# Fitting a minibinder to a viral acetyltransferase domain

A tryptophan sits beside an isoleucine on a loop of our target, an N-acetyltransferase domain-containing protein from a viral metagenome. Nearby strands carry tyrosines and charged side chains.

Target sequence: MNIGTPSTYTQSKLIGTNSPTELKEGSYWMNIKENNEIVASLYVNPYNNTAYIIRDVFVSEKYRNKGYGSQLISGILEHLKLKNRSIYLYVDPKNIGAMKLYKKFNFKLIKSEGIWGDKYKFIP

Starting minibinder, 75 residues: MKDSYSVEEFKEAFAEARYGGDLRALLKLLRIAIEKAKNPELRKKAKKILEEYEKTGDAEGAFAKFQSALDSLSD

Modelled complex:
């Protein structure tokens, strides 16, 4: 499991394979590889100067239901726990698997039917 | 997802896209506004902004024009 913070979004796509790059404050990129292929990933950005927001959670279809989603979320929550800040995310309510995953990690629904999807919050 | 969204809901979503300078989020938001804005003027302005961006590649202009549209409108 690889955790890095990118210096820019473009750089994180180019560099997010085997080692972290020099990183901008507050942004994180995390990926999991199998057979030299990224099979799961997420990004975390600063949010309102007081929190983080998780974006672009991805698990390859071939590798779904094998615990990679749980590994991503568990890993980023552990990485950020000393920051002691809330973490937000949006999820499409049709994505039942993702909703179950986030609820398992104590993310709570705080606003539904928004333009970006349903908004969840983790309180440290 | 709702059938339509108010100008205020677009303001909130746009603030998040603008905070990160996220062009992909802006373009997605313009397409949603064309389809689902309750306010017909917002639908027209979003369509024009997207068409102009596609011709010019002026991302900064697209952000500014959408901000202006949202500031000038209410439901």
């Amino acid at each position: 499991m690889n955790i890095g913070t990118p210096s820019t979004y473009t750089q994180s796509k180019l560099i997010g394979t085997n080692s972290p790059t020099e990183l901008k404050e507050g942004s994180y990129w995390m990926n999991i590889k199998e057979n030299n292929e990224i099979v799961a990933s997420l990004y975390v950005n600063p949010y309102n100067n007081t929190a983080y927001i998780i974006r672009d959670v991805f698990v390859s279809e071939k590798y779904r239901n094998k615990g990679y989603g749980s590994q991503l979320i568990s890993g980023i929550l552990e990485h950020l726990k000393l920051k002691n800040r809330s973490i937000y995310l949006y999820v499409d309510p049709k994505n039942i698997g993702a909703m179950k995953l986030y609820k398992k990690f104590n993310f709570k629904l705080i606003k539904s039917e928004g333009i970006w999807g349903d908004k969840y919050k983790f309180i440290p | 997802m709702k059938d339509s969204y108010s100008v205020e809901e677009f303001k909130e979503a746009f603030a998040e896209a603008r905070y990160g300078g996220d062009l992909r989020a802006l373009l997605k938001l313009l397409r949603i506004a064309i389809e689902k804005a309750k306010n017909p003027e917002l639908r027209k302005k979003a369509k024009k902004i997207l068409e102009e961006y596609e011709k010019t590649g002026d991302a900064e202009g697209a952000f500014a024009k959408f901000q202006s549209a949202l500031d000038s409108l209410s439901d």

At the start, the binder's first two helices close around that pair, target I115 and W116, while binder E16 reaches target Y47, Y90 and K119 on the strands. All structures and binding outcomes here come from computer prediction, not measurement. Each trial makes swaps in the best design so far and is compared with it, and the swaps carry forward only where stated.

## Around the tryptophan loop

Trial 1. Binder D22, in a loop, has no stable target contact, and A25 on helix 2 rests on target W116. What do D22E and A25H do?

Result: Predicted affinity increases, and both swaps stay. The binder shifts, H25 settles against target R55, and binder Y19 loses its hydrogen bond to target N49. E22 finds no steady partner, so histidine's longer reach is a plausible explanation, though it is not tested alone.

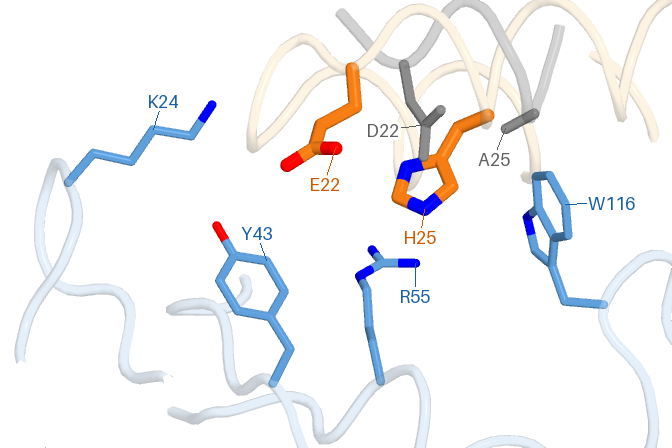
D22E and A25H, with old side chains gray, new ones orange, and target K24, Y43, R55 and W116 blue. Dashes in these pictures mark polar contacts in a single prediction; the discussion ignores those that don't recur across predictions.

Trial 2. Binder F10 touches target I115, K28 touches target W116, and A13 meets both, with a backbone hydrogen bond to the tryptophan. How do F10V, A13L and K28R fare, along with E22L?

Result: Predicted affinity decreases sharply, leaving no reliable binding arrangement. Leucine may crowd the snug spot at position 13, but four swaps share the blame.

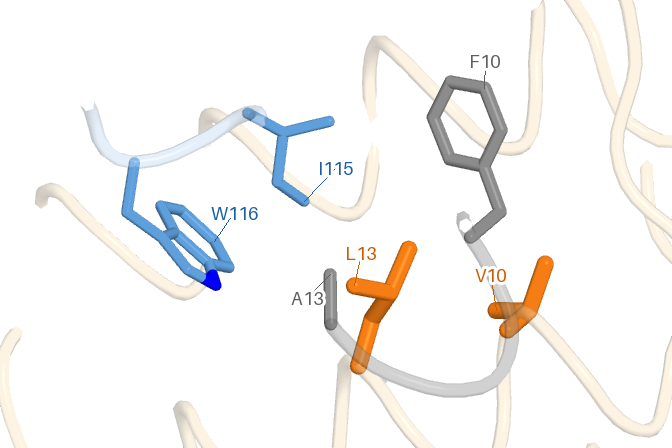
A13L and F10V beside target I115 and W116.

Trial 3. Binder Y5 lies against target G114 and I115 and hydrogen-bonds to the backbone of target E113 and G114. Binder E9 grazes the same isoleucine. What about Y5P, E9M, E22P and K28Y?

Result: There is a large decrease in predicted affinity, and the binder cannot be placed with confidence. Proline lacks tyrosine's hydroxyl and aromatic ring, which may contribute.

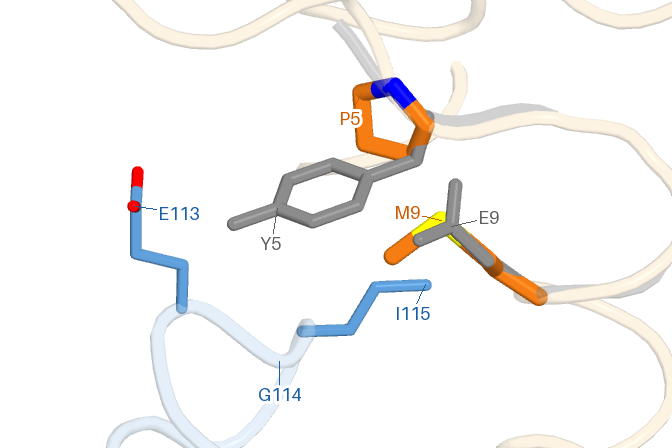
Y5P and E9M, overlaid on the earlier pose, with target E113, G114 and I115.

Trial 4. Binder M1 brushes target residues 113 to 115, and binder L29 leans on target W116. What happens with the aromatic swaps M1Y and L29F?

Result: Predicted affinity decreases. Y1 reaches target D92, P93 and G117, and F29 touches target I115 and W116. These added contacts do not explain the decline.

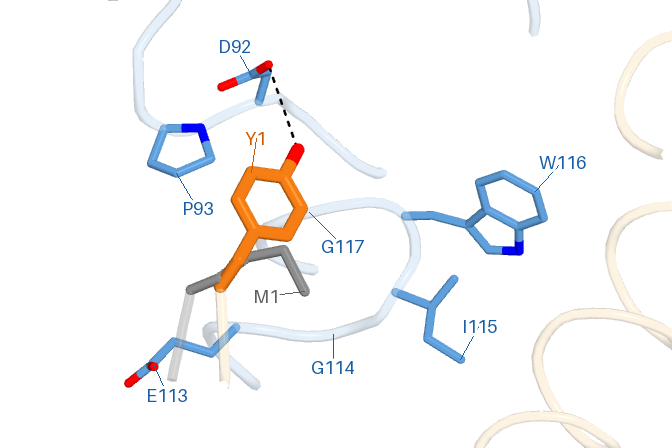
M1Y among target D92, P93 and residues 113 to 117.

Trial 5. Binder Y5 holds the target loop's backbone and, like F10, touches target I115. What follows from Y5E and F10L?

Result: The pair decreases predicted affinity. Both new residues touch target I115 in a shifted pose, but the tyrosine's hydrogen bonds are gone, probably loosening the hold on the loop.

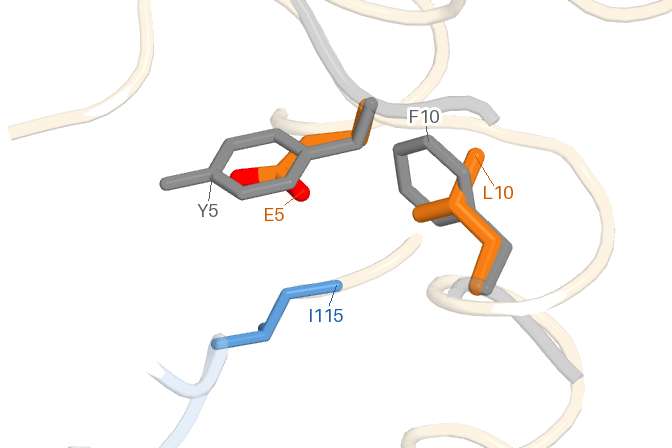
Y5E and F10L near target I115, with the old binder overlaid on the new pose.

## Between the loop and the strands

Trial 6. Binder E9 skims target I115, Y19 skims target N45 and P46, E22 is unpartnered, and K28 lies on target W116. How do E9L, Y19K, E22H and K28R compare?

Result: Predicted affinity decreases. As the binder moves, L9 meets target I115, H22 hydrogen-bonds to target N45, and R28 keeps the tryptophan contact. However, K19 sits on target Y47 close to target K119, and binder Y5 and E16 each lose a hydrogen bond. Those losses and repulsion between the lysines may outweigh the gains.

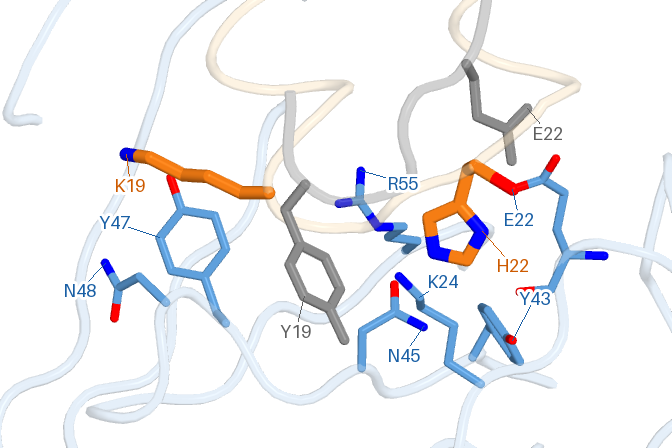
Y19K and E22H with target residues including Y43, N45, Y47 and R55.

Trial 7. Binder A13 nestles against target I115 and W116, and binder K28 flanks that tryptophan. What comes of A13I and K28Y?

Result: Predicted affinity decreases steeply, with no dependable pose. Crowding at position 13 is again plausible, although K28Y also features in trial 3.

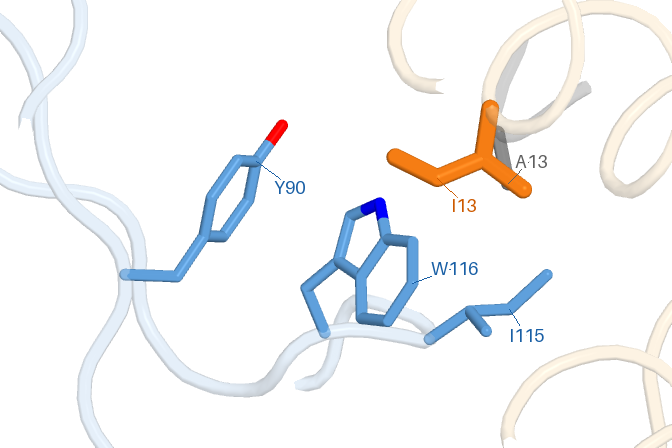
A13I next to target Y90, I115 and W116.

Trial 8. Binder G20, on helix 1, only grazes target K24, and binder L23, on helix 2, has no lasting contact. What do G20S and L23I change?

Result: Predicted affinity increases, and both carry forward. S20 rests against target N45, while I23 stays off the target. Binder E22 now meets target Y43. Binder E16 trades hydrogen bonds with target Y47 and R55 for contact with target I53 and a salt bridge to that arginine. The swaps may seat helix 1 better on the strands.

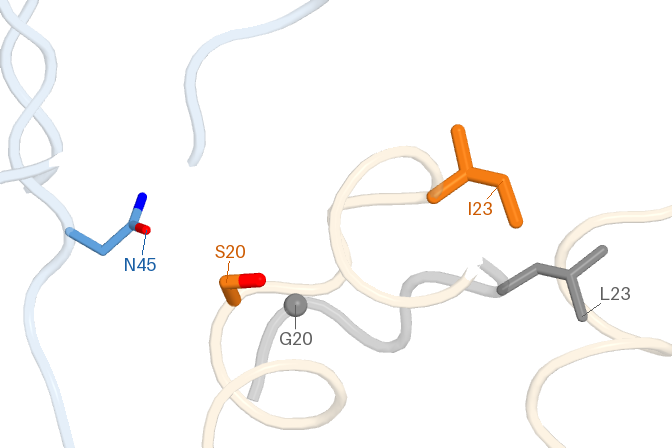
G20S and L23I with target N45.

## The turn between helices 1 and 2

Trial 9. Binder Y19 now lies across target P46, Y47 and N48, while binder S72, on helix 4, has no steady contact. What is the effect of Y19D and S72T?

Result: A decrease in predicted affinity follows. D19 makes a backbone hydrogen bond with target K24, but the ring's contacts vanish, and the binder lets go of target I53 and Y43. Aspartate may be too small to cover this patch.

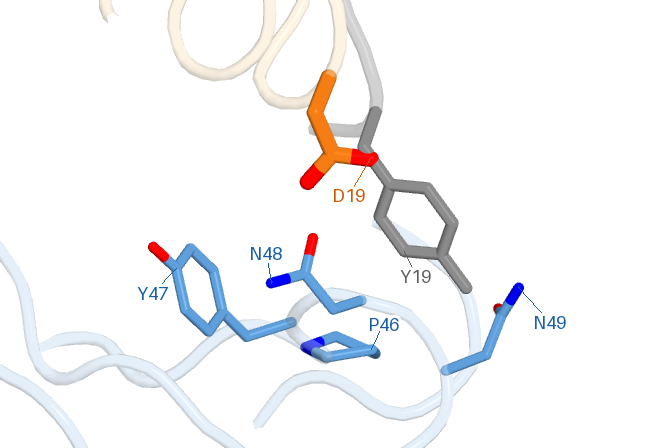
Y19D beside target P46, Y47, N48 and N49.

Trial 10. What if Y19D is paired instead with E60D, another helix 4 position without a target partner?

Result: Again predicted affinity decreases. D19 only brushes target P46 and R55. As the swap common to both trials, Y19D is the likely cause.

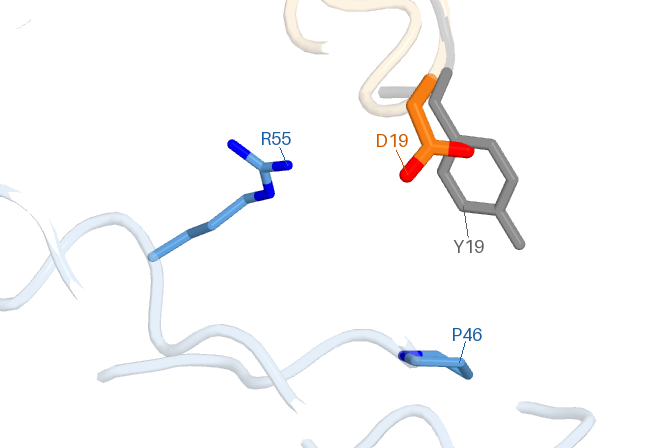
Y19D near target P46 and R55, with the old binder overlaid on the new pose.

Trial 11. Binder Y5 and L29 hold the target loop, while binder Y19 and, faintly, A15 touch target Y47. How do Y5W, A15L, Y19Q and L29M fare?

Result: They greatly decrease predicted affinity, and no trustworthy pose emerges. Disturbing the loop and strand contacts together may be too much.

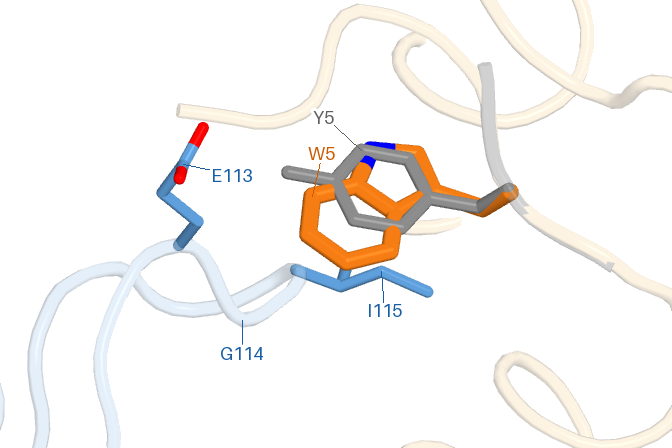
Y5W, overlaid on the earlier pose, with target E113, G114 and I115.

Trial 12. Binder G21 skims target K24, and binder E22 rests on target Y43 and hydrogen-bonds to it. What about G21S and E22D?

Result: Predicted affinity decreases by a wide margin. Neither new residue holds the target, and contacts with target I53 and N48 disappear. The turn may need glycine's flexibility, glutamate's length, or both.

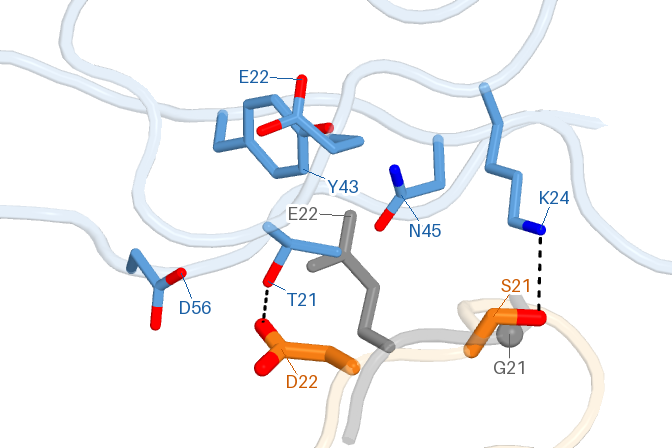
G21S and E22D with target residues including K24, Y43, N45 and D56.

Trial 13. Binder S20 touches target N45 and H25 touches target R55, while binder E8 and I49 have no regular partners. What do E8K, S20A, H25A and I49V do?

Result: Predicted affinity decreases. The binder shifts, both alanines make only glancing contact, and binder E22 leaves target Y43. Binder E16 regains its hydrogen bond to target Y47 but loses target I53 and the salt bridge to target R55. Serine and histidine may help position this whole stretch.

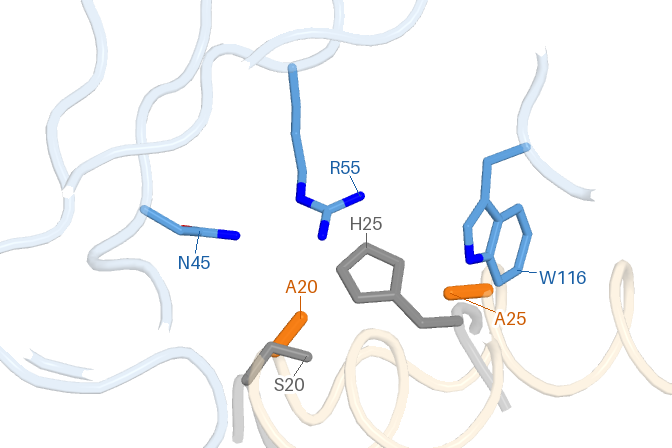
S20A and H25A with target N45, R55 and W116.

Trial 14. Neither binder I23 nor S72 steadily touches the target. What happens with I23L and S72K?

Result: These swaps decrease predicted affinity. Both stay out of contact, yet the pose moves and binder E16 exchanges target I53 for a hydrogen bond to target Y47. Alongside trial 8, this suggests an indirect role for isoleucine at position 23.

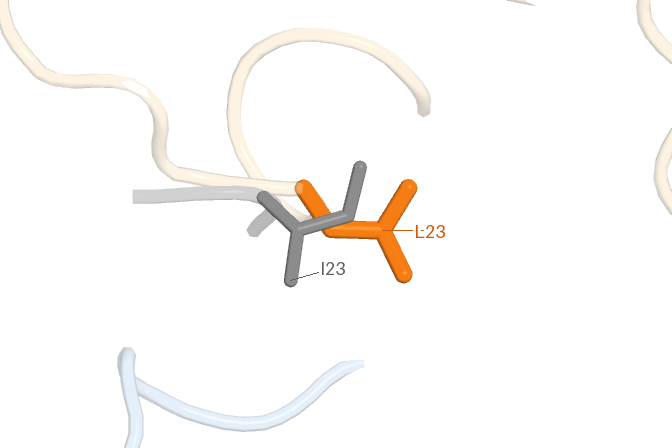
I23L, with no target residue close enough to draw.

## The helix faces against I115 and W116

Trial 15. Binder M1 grazes the target loop, K2 touches target E113, A17 just reaches target W116, and binder E60 has no partner. How do M1G, K2R, A17I and E60D compare?

Result: Predicted affinity increases, and all four are kept. I17 presses against target W116, while R2 and, lightly, G1 touch target E113. In the shifted pose, binder H25 hydrogen-bonds to target D56 and binder E16 gains a backbone hydrogen bond with target N45, though binder Y19 leaves target Y47 and N48. Better hydrophobic cover for the tryptophan probably contributes, but no variant isolates it.

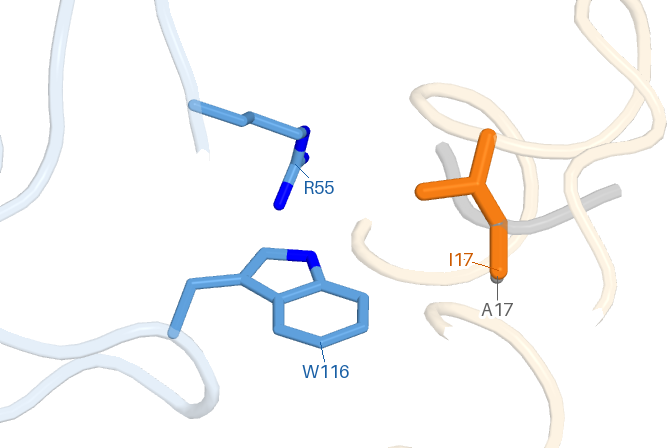
A17I beside target R55 and W116.

Trial 16. Binder E22 leans on target Y43, and binder I32 on target I115. What does shortening both, with E22D and I32V, do?

Result: Predicted affinity decreases. The pose shifts, D22 hydrogen-bonds to target Y43, binder S20 rests on target N45, and binder E12 forms a salt bridge with target K111. V32 scarcely reaches target I115, so the polar gains may not repay the lost packing.

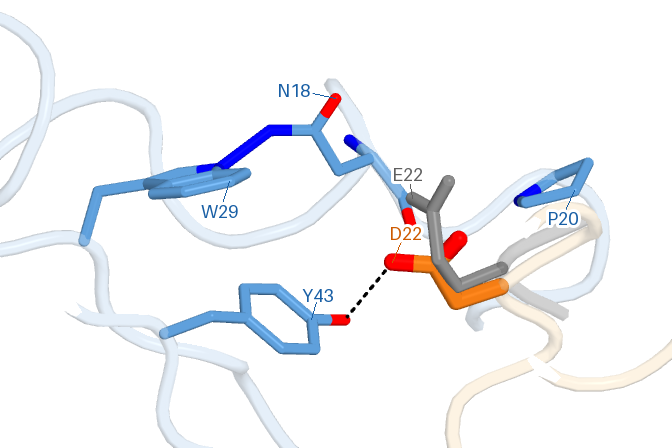
E22D with target N18, P20, W29 and Y43.

Trial 17. Binder Y5 still bonds to the target loop's backbone, and A13 still sits against target I115 and W116. What about Y5Q and A13M?

Result: The decrease in predicted affinity is large, and the binder's placement becomes uncertain. Crowding at position 13, loss of the tyrosine, or both could explain it.

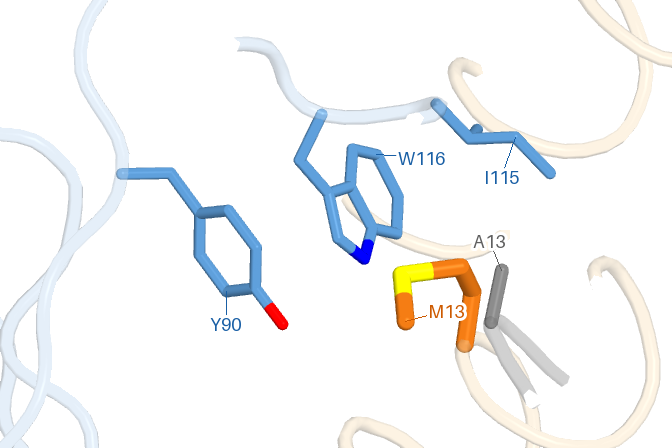
A13M next to target Y90, I115 and W116.

## What this target wants

The best design overall comes from trial 15, with predicted affinity far above the start. It carries M1G, K2R, A17I, G20S, D22E, L23I, A25H and E60D.

Final sequence: GRDSYSVEEFKEAFAEIRYSGEIRHLLKLLRIAIEKAKNPELRKKAKKILEEYEKTGDADGAFAKFQSALDSLSD

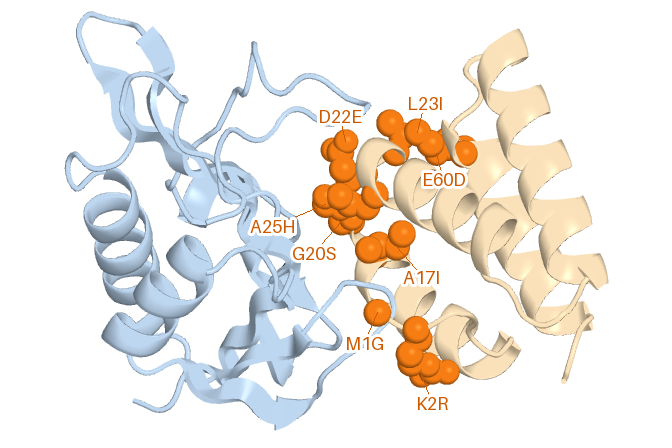
The final complex, with the target pale blue, the binder pale orange, and side chains that differ from the start as orange spheres.

The predictions favor a close, mostly hydrophobic cradle for target I115 and W116. On the binder, that means a small alanine at 13, surrounded by F10, I17, L29, I32 and the long side chain of K28, with a tyrosine at 5 bonding to the target loop's backbone.

Along the strands, they favor polar groups with suitable reach. Binder E16 bridges target R55 and K119, hydrogen-bonds to target Y90 and rests on target I53. Binder S20 bonds to target N45, binder E22 lies on target Y43, and binder R24 and H25 engage target D56. Glycine at 21 and isoleucine at 23 may support the binder's turn.

Because the swaps come in groups, the cautions are inferences. The predictions argue against enlarging binder A13, replacing Y5, putting a charged residue at 19, or shortening the side chains at 22, 25 and 32.